# Nanobody substitutions against a head decoration protein

The target is a head decoration protein from bacteria.

Target sequence: MAFLDDAVLDSGLSALTGISSPVLHICSAEPTSRSEALSLSLGNKTGITIGSPGDRTGGGRKVTISAITDGEVTATDEATSWAIIDDSKLWAANDLSAPQNVTDGNTFTLPAFDIGIPDPA

Starting nanobody (VHH) binder, numbered sequentially rather than by an antibody scheme: QLQLQESGPGLVKPSETLSLTCTVSGGSSAISYAGWGWIRQPPGKGLEWIGHIYDERDTYYNPSLENRVTISVDTSKNQFSLKLSSVTAADTAVYYCARVRASKSREYYADVRGQGTLVTVSS

Here is the predicted structure of the unmutated complex.
Amino acid sequence: MAFLDDAVLDSGLSALTGISSPVLHICSAEPTSRSEALSLSLGNKTGITIGSPGDRTGGGRKVTISAITDGEVTATDEATSWAIIDDSKLWAANDLSAPQNVTDGNTFTLPAFDIGIPDPA
Amino acid sequence: QLQLQESGPGLVKPSETLSLTCTVSGGSSAISYAGWGWIRQPPGKGLEWIGHIYDERDTYYNPSLENRVTISVDTSKNQFSLKLSSVTAADTAVYYCARVRASKSREYYADVRGQGTLVTVSS
């Protein structure tokens, strides 16, 4: 069985906790670049909270994105994905645990969720 | 609700620069984190995409116009602009400003559009 100390995994996750002005976007499809996250965006929340690395269920390490209760919806569609960006790049993106329909002018909510790095195989 | 309003001179002389401004109002979103563009319709013809800009810097221009067009954003005024240089009578059209998004299939479209402003290029 392969072994990596937590510090190795946490160094990778620290790139996420070190983002100075992170913005979460909800998107109609999963983006693969910053510009695509903007073009697919249905809403956003600035100043999201990314917690310190901790143990991941099932092995590895993770960070937790705090729940969002006041995200701004900017277009009406079905949100299927989230993306975390800053002024320079797309840092992370994935599917939402459940798609949600959003309406321009309303707010969106997301429960807290994790971004993880599993233990090596 | 998001509203877009075009402004600028309705008459421009040949060889000069056409300059339009779009004021973004309504809604709670900042002009940042969105795409903003310009479309025109010459008399008796279909709509022609001019170009758009994301996040004040990532520009996408119609190749047939790219040497003459500049689109820019002023976030402090919630405005974006079109400059089209060296105009001829062929540039006479109704000009629309728009918010530009991509569909799930990554096709660009205008989801909100202004009411349009006629610009005539004439001596």

All structures and binding effects described here are computed, and none has been measured.

1. The variant with Glu56Ser, Ala102Ser and Glu107Ala is a poorer predicted binder than the starting design, which remains the incumbent. In CDR3, Ser102 keeps alanine's backbone hydrogen bond with target Ser39, adds a side-chain bond to it and reaches target Leu40. Binder positions 56 and 107 have no stable contact before or after, while binder Ser28 loses its hydrogen bond to target Glu72. That loss may outweigh the local gain, but it cannot be assigned to one substitution.

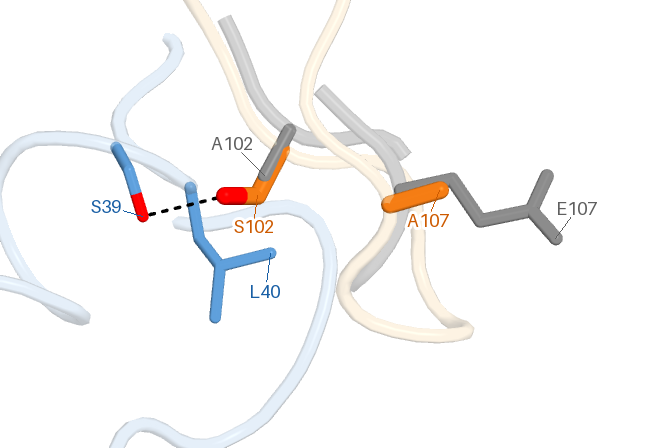
Ala102Ser and Glu107Ala with target Ser39 and Leu40, showing old side chains in gray, new ones in orange and target residues in blue. Only one of the repeated predictions is pictured each time, with dashes for its possible hydrogen bonds; the discussion ignores those that don't recur across predictions.

2. Together, Lys104Arg, Tyr109Phe and Ala110Tyr are predicted to be beneficial, and all three are carried forward. Lys104 rests against target Ser28 and forms a salt bridge with target Glu78; arginine keeps the packing but trades the bridge for a hydrogen bond to that serine's backbone. Binder positions 109 and 110 make no lasting contact, and binder Arg101 loses its bond to the backbone of target Ser41. These contacts do not clearly explain the gain.

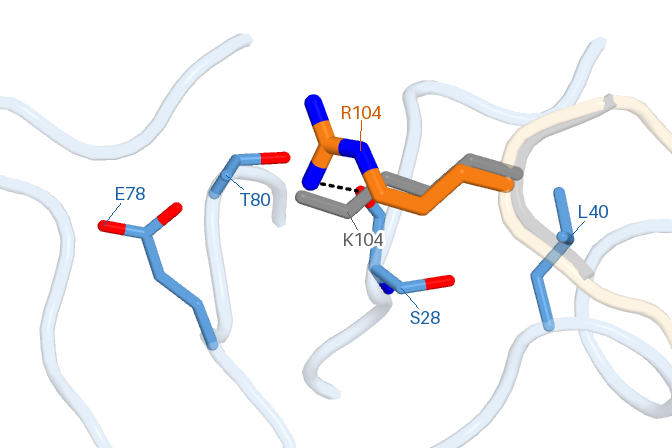
Lys104Arg with target Ser28, Leu40, Glu78 and Thr80.

3. Pairing Ser103Phe with Arg106Lys is predicted to be deleterious, so the incumbent stays. Lys106 retains arginine's hydrogen bond to the backbone of target Glu30 and its salt bridge with target Glu36, adding contact with target Leu40. Phe103, like serine, only grazes that leucine. With the main contacts preserved, the cause is unclear, though a poorly buried phenyl ring could contribute.

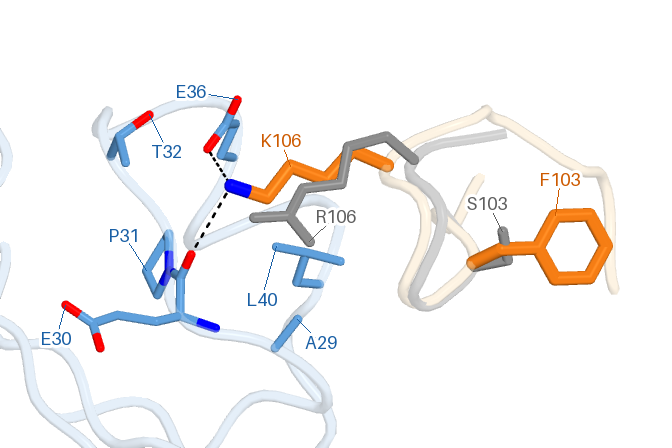
Arg106Lys and Ser103Phe with target residues including Glu30, Glu36 and Leu40.

4. Ala102Val with Tyr108Arg gives a much poorer predicted binder. Val102 keeps the backbone bond with target Ser39 and adds packing against target Leu40, while Arg108 gives up tyrosine's marginal contact with Ser39. Despite some gains elsewhere, binder Tyr54, Tyr60 and Arg104 lose interactions with target Leu38, Ser35 and Ser28, respectively. The branched valine or the new charge may shift how the loops sit.

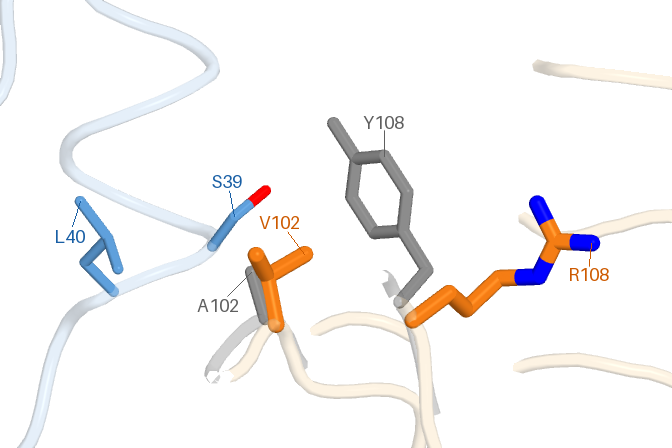
Ala102Val and Tyr108Arg beside target Ser39 and Leu40.

5. The variant carrying Gly35Ala and Thr59Ile is a better predicted binder and becomes the incumbent. Neither position holds a stable target contact, so the effect is probably indirect, perhaps through firmer support of CDR1 and CDR2. Binder Tyr54 now lies against target Ser35 and replaces its packing with target Ser39 by a hydrogen bond. Meanwhile, binder Ser29 loses its bond to target Glu72, and binder Tyr33 its contact with target Leu38.

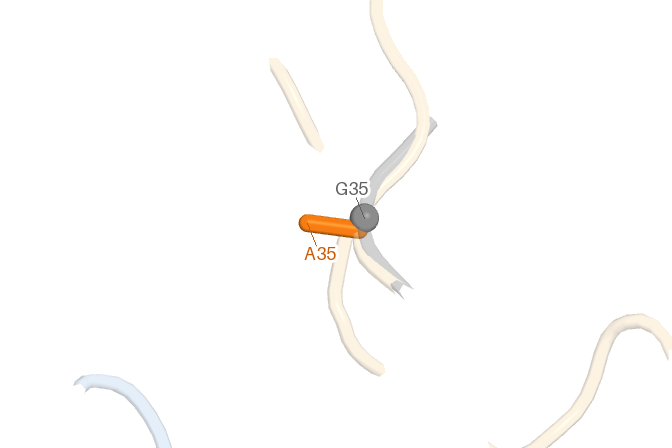
Gly35Ala, with no target residue near enough to draw.

6. Combining Tyr33Leu and Ala102Ser is predicted to be beneficial, and both enter the incumbent. Leu33 keeps tyrosine's contacts with target Val23 and Thr46 and exchanges His25 for Asn44. Ser102 adds a side-chain hydrogen bond to target Ser39 as binder Tyr54 loses its own. A compact aliphatic group may suit these target strands better than a ring. Since Ala102Ser also appears in the poorer variant 1, leucine is a plausible source of the gain, but neither substitution is isolated.

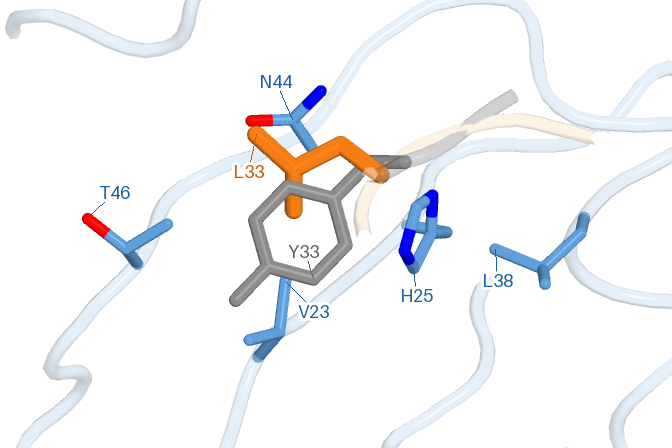
Tyr33Leu among target Val23, His25, Leu38, Asn44 and Thr46.

7. Leu33Tyr plus Arg104Ser yields a poorer predicted binder than the new incumbent. The restored tyrosine contacts target Val23 and Thr46 but misses Asn44. Arg104 bonds to the backbone of target Ser28 and lies against it and Ala29, whereas the short serine only skims them. Either loss could account for the result.

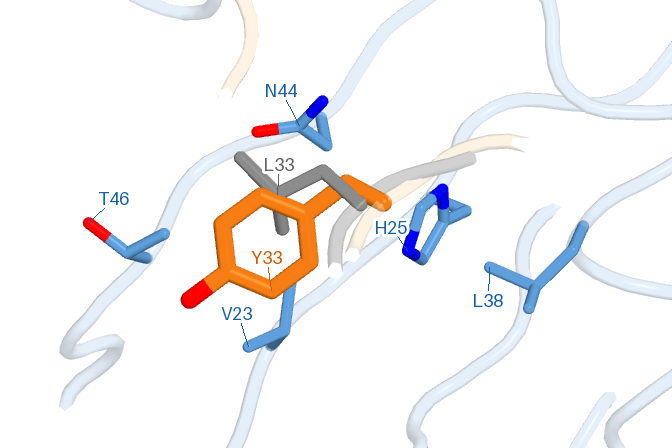
Leu33Tyr with target Val23, His25, Leu38, Asn44 and Thr46.

8. As a set, Leu33Tyr, Tyr54Ile and Tyr108Leu are predicted to be strongly deleterious. Tyr33 keeps target Val23 but leaves Asn44 and Thr46 for His25, Leu38 and Ile85. Ile54 still meets target Ser35 and Leu38, while Leu108 loses a faint contact with target Ser39. Binder Arg57 also comes close to target Arg34, so repulsion between like charges may add to the cost of the altered packing.

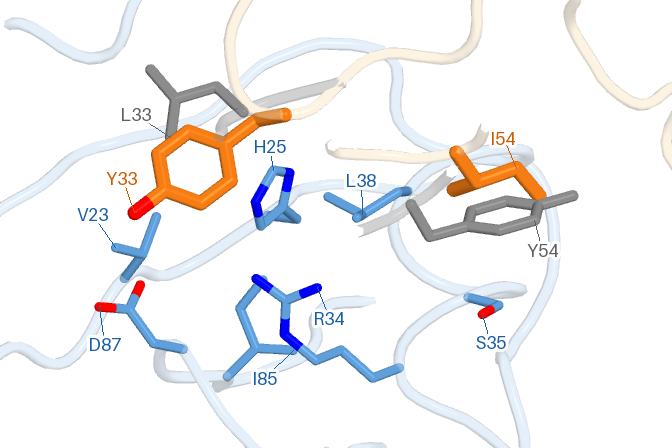
Leu33Tyr and Tyr54Ile with target residues including Val23, His25, Ser35, Leu38 and Ile85.

9. With Tyr54Thr and Arg106Ser, the variant is a far poorer predicted binder. In the incumbent, Tyr54 covers Ser35 and Leu38 of the target helix, and Arg106 engages target Glu30 and Glu36. The variant cannot be placed reliably on the target, so its contacts are unknown. Shortening both side chains plausibly removes support from CDR2 and CDR3 at once.

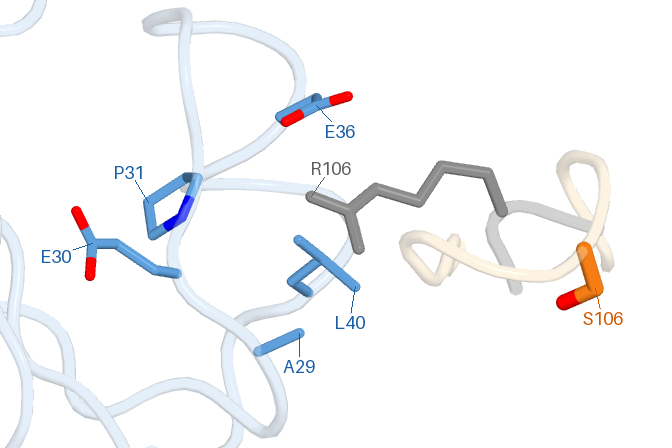
Arg106Ser, with the variant overlaid on the incumbent's pose, near target Ala29, Glu30, Pro31, Glu36 and Leu40.

10. Ala35Tyr and Arg104Ser together are predicted to be highly deleterious. Binder Ala35 only brushes target Leu38, whereas tyrosine extends to target Ser39. Ser104 again forfeits the bond to target Ser28, and binder Leu33 loses target Asn44. The drop is larger than in variant 7, which shares Arg104Ser, suggesting that a bulky residue fits badly at binder position 35.

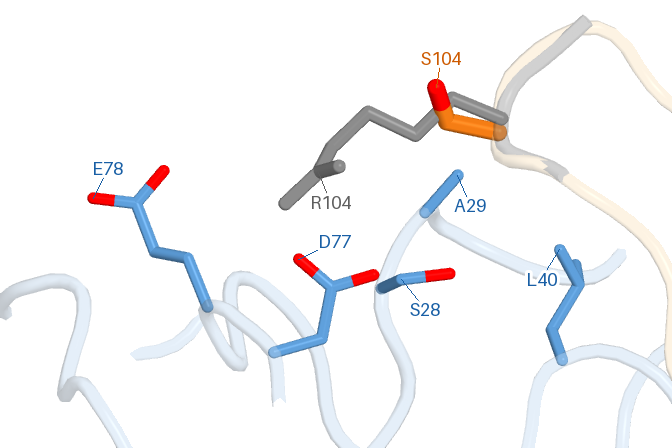
Arg104Ser with target Ser28, Ala29, Leu40, Asp77 and Glu78.

11. Introducing Leu33Phe and Arg104Gln makes a poorer predicted binder. Phe33 keeps all of leucine's partners and adds target His25. Gln104 preserves the hydrogen bond to the backbone of target Ser28 and the contact with Ala29, but no longer packs against that serine. So little is lost that the contacts offer only a weak explanation; arginine's charge or leucine's shape may matter.

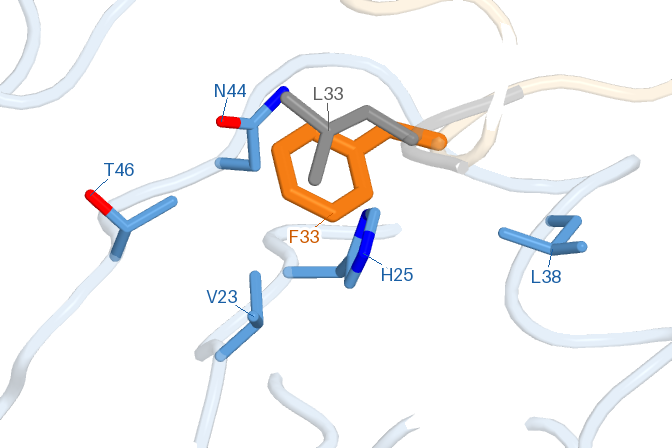
Leu33Phe among target Val23, His25, Leu38, Asn44 and Thr46.

12. The combination of Tyr54Thr, Arg57Asn and Arg106Leu is predicted to be severely deleterious. No dependable bound arrangement emerges. The replaced residues supply the incumbent's packing on target Ser35 and Leu38, hydrogen bonds to the backbones of target Asp87 and Glu30, and a salt bridge with target Glu36 that leucine cannot form. As in variant 9, binder positions 54 and 106 change together, so their shares cannot be separated.

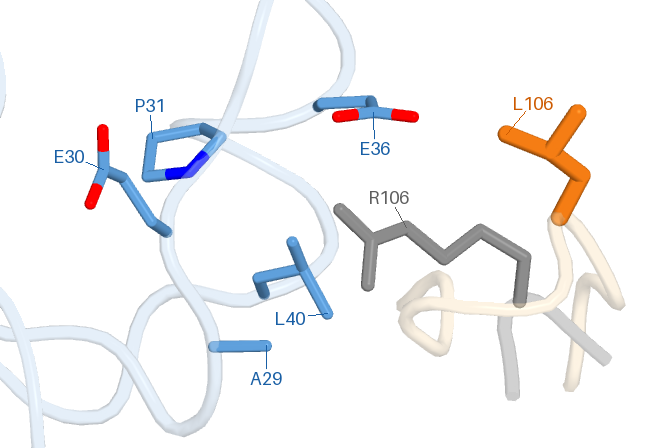
Arg106Leu, with the variant overlaid on the incumbent's pose, near target Ala29, Glu30, Pro31, Glu36 and Leu40.

13. Ser32Thr with Arg101Gly produces a much poorer predicted binder. Thr32, like serine, sits at the edge of contact with target Arg34 and Leu38. Gly101 loses arginine's packing against target Ala75 and may also make CDR3 more flexible. New contacts elsewhere, including a salt bridge from binder Arg113 to target Asp104, do not appear to compensate.

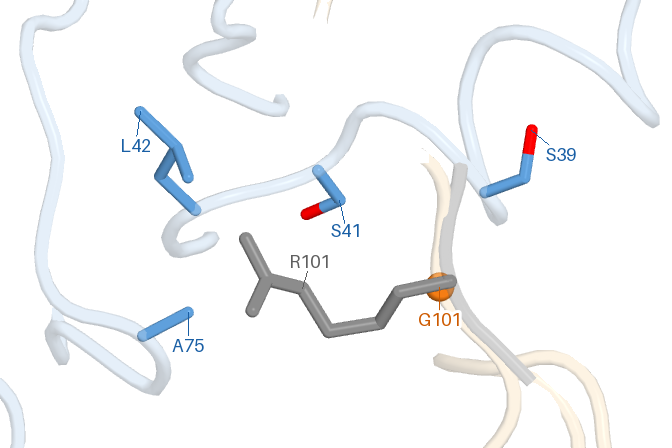
Arg101Gly with target Ser39, Ser41, Leu42 and Ala75.

14. Ser28His, Tyr54Ser and Arg106His are jointly predicted to be strongly deleterious. Binder His28 keeps a side-chain hydrogen bond to target Glu72 and reaches Thr74, but loses the backbone bond to Glu72. Ser54 makes no stable contact, and His106 offers only a hydrogen bond to target Glu36 in place of the salt bridge and the bond to Glu30. Binder Leu33 also loses its packing, which suggests loosening across the interface.

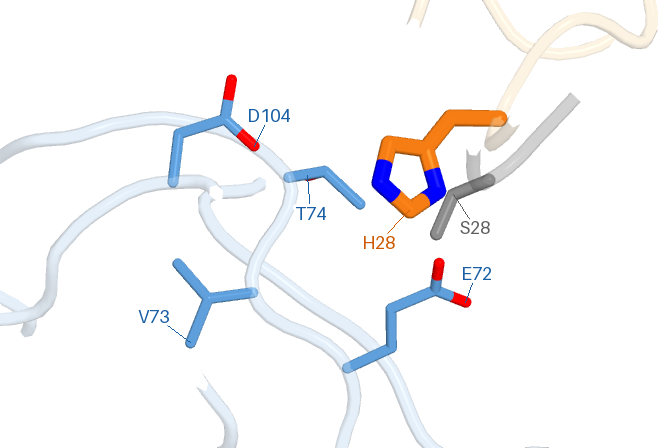
Ser28His with target Glu72, Val73, Thr74 and Asp104.

15. The variant with Gly27Leu and Ala35Gly is a poorer predicted binder. Both positions lose slight contacts, with target Glu72 and Leu38 respectively. Binder Leu33 shifts from target Asn44 and Thr46 toward His25. This fits the supporting role for binder Ala35 suggested by variant 5, although replacing the flexible Gly27 could also reshape CDR1.

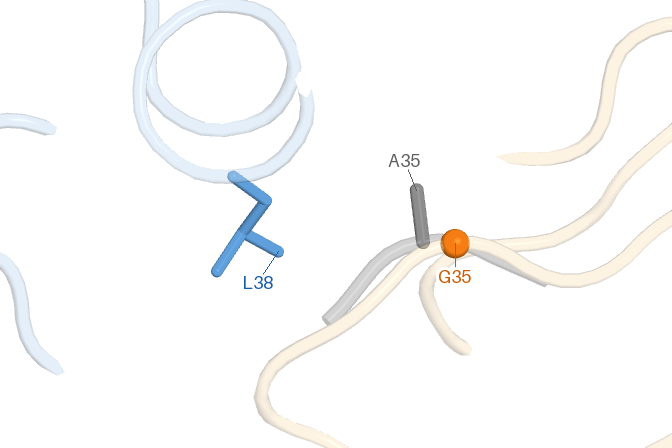
Ala35Gly beside target Leu38.

16. Leu33Asn combined with Ser102Leu is predicted to be highly deleterious. The polar Asn33 contacts target His25 and Asn44 but abandons Val23 and Thr46, whose methyl groups probably suit leucine better. Leu102 keeps the backbone bond with target Ser39 and packs against Glu36, Ser39 and Leu40, but has no hydroxyl for the side-chain bond. As in variant 4, more bulk here accompanies a large predicted loss, though a second substitution is present each time.

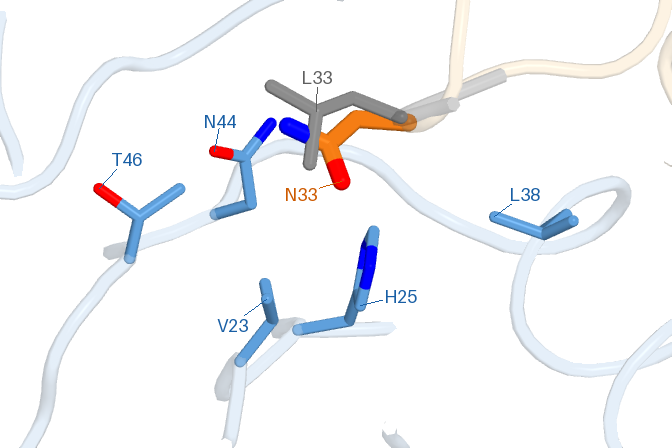
Leu33Asn with target Val23, His25, Leu38, Asn44 and Thr46.

17. Tyr54Ile and Arg104Ser give a poorer predicted binder, leaving the incumbent in place. Ile54 retains contact with target Ser35 and Leu38, which may explain why the loss is milder than in variants with threonine or serine there, although variant 8 shows that this contact is not sufficient. Ser104 touches target Ser28 without the hydrogen bond or the Ala29 contact, and binder Leu33 loses target Asn44 and Thr46.

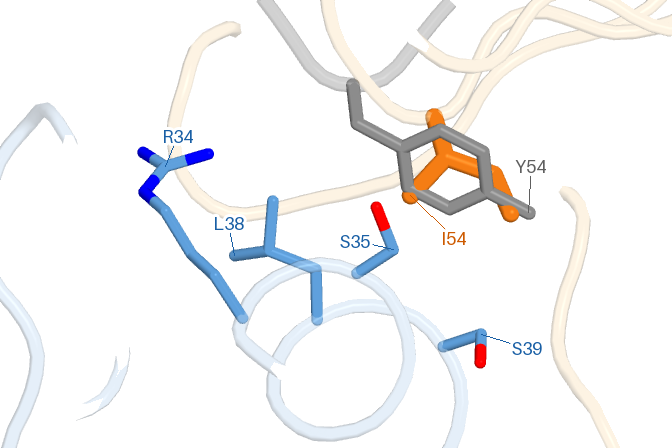
Tyr54Ile with target Arg34, Ser35, Leu38 and Ser39.

The best design overall is variant 6, a far better predicted binder than the start, with a confidently modelled interface. It carries Tyr33Leu, Gly35Ala, Thr59Ile, Ala102Ser, Lys104Arg, Tyr109Phe and Ala110Tyr.

Final sequence: QLQLQESGPGLVKPSETLSLTCTVSGGSSAISLAAWGWIRQPPGKGLEWIGHIYDERDIYYNPSLENRVTISVDTSKNQFSLKLSSVTAADTAVYYCARVRSSRSREYFYDVRGQGTLVTVSS

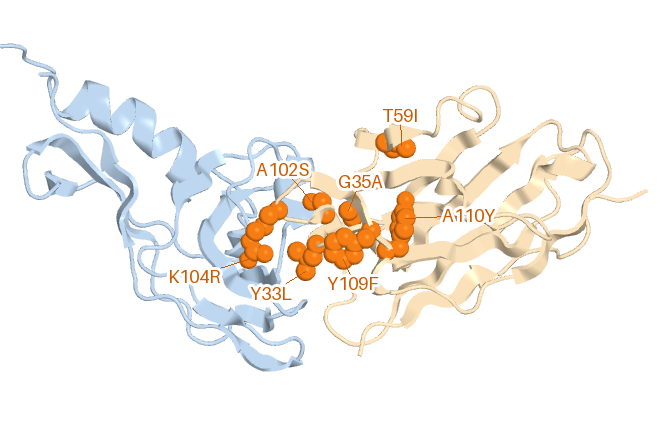
The final complex, with the target in pale blue, the binder in pale orange and side chains that differ from the start as orange spheres.

The predictions favor a binder that packs against the target helix and adjoining strands and surrounds this patch with polar contacts. For packing, they favor leucine at binder position 33, against target Val23, Asn44 and Thr46, and tyrosine at 54, against target Ser35 and Leu38, with alanine at binder position 35. In CDR3 they favor a small hydroxyl side chain at 102 for target Ser39, and arginines at 101, 104 and 106 for target Ala75, the Ser28 backbone, and Glu30 and Glu36, respectively. Binder Ser28, Asp55, Arg57 and Arg99 complete the interface at target Glu72, Arg34, Asp87 and Thr74, though Asp55 and Arg99 are never varied.

The predictions disfavor aromatic residues or asparagine at binder position 33, glycine or tyrosine at 35, small polar residues at 54, glycine at 101, larger hydrophobic residues at 102, and replacing arginine at 104 or 106. Because every variant combines substitutions, each of these single-position preferences is an inference.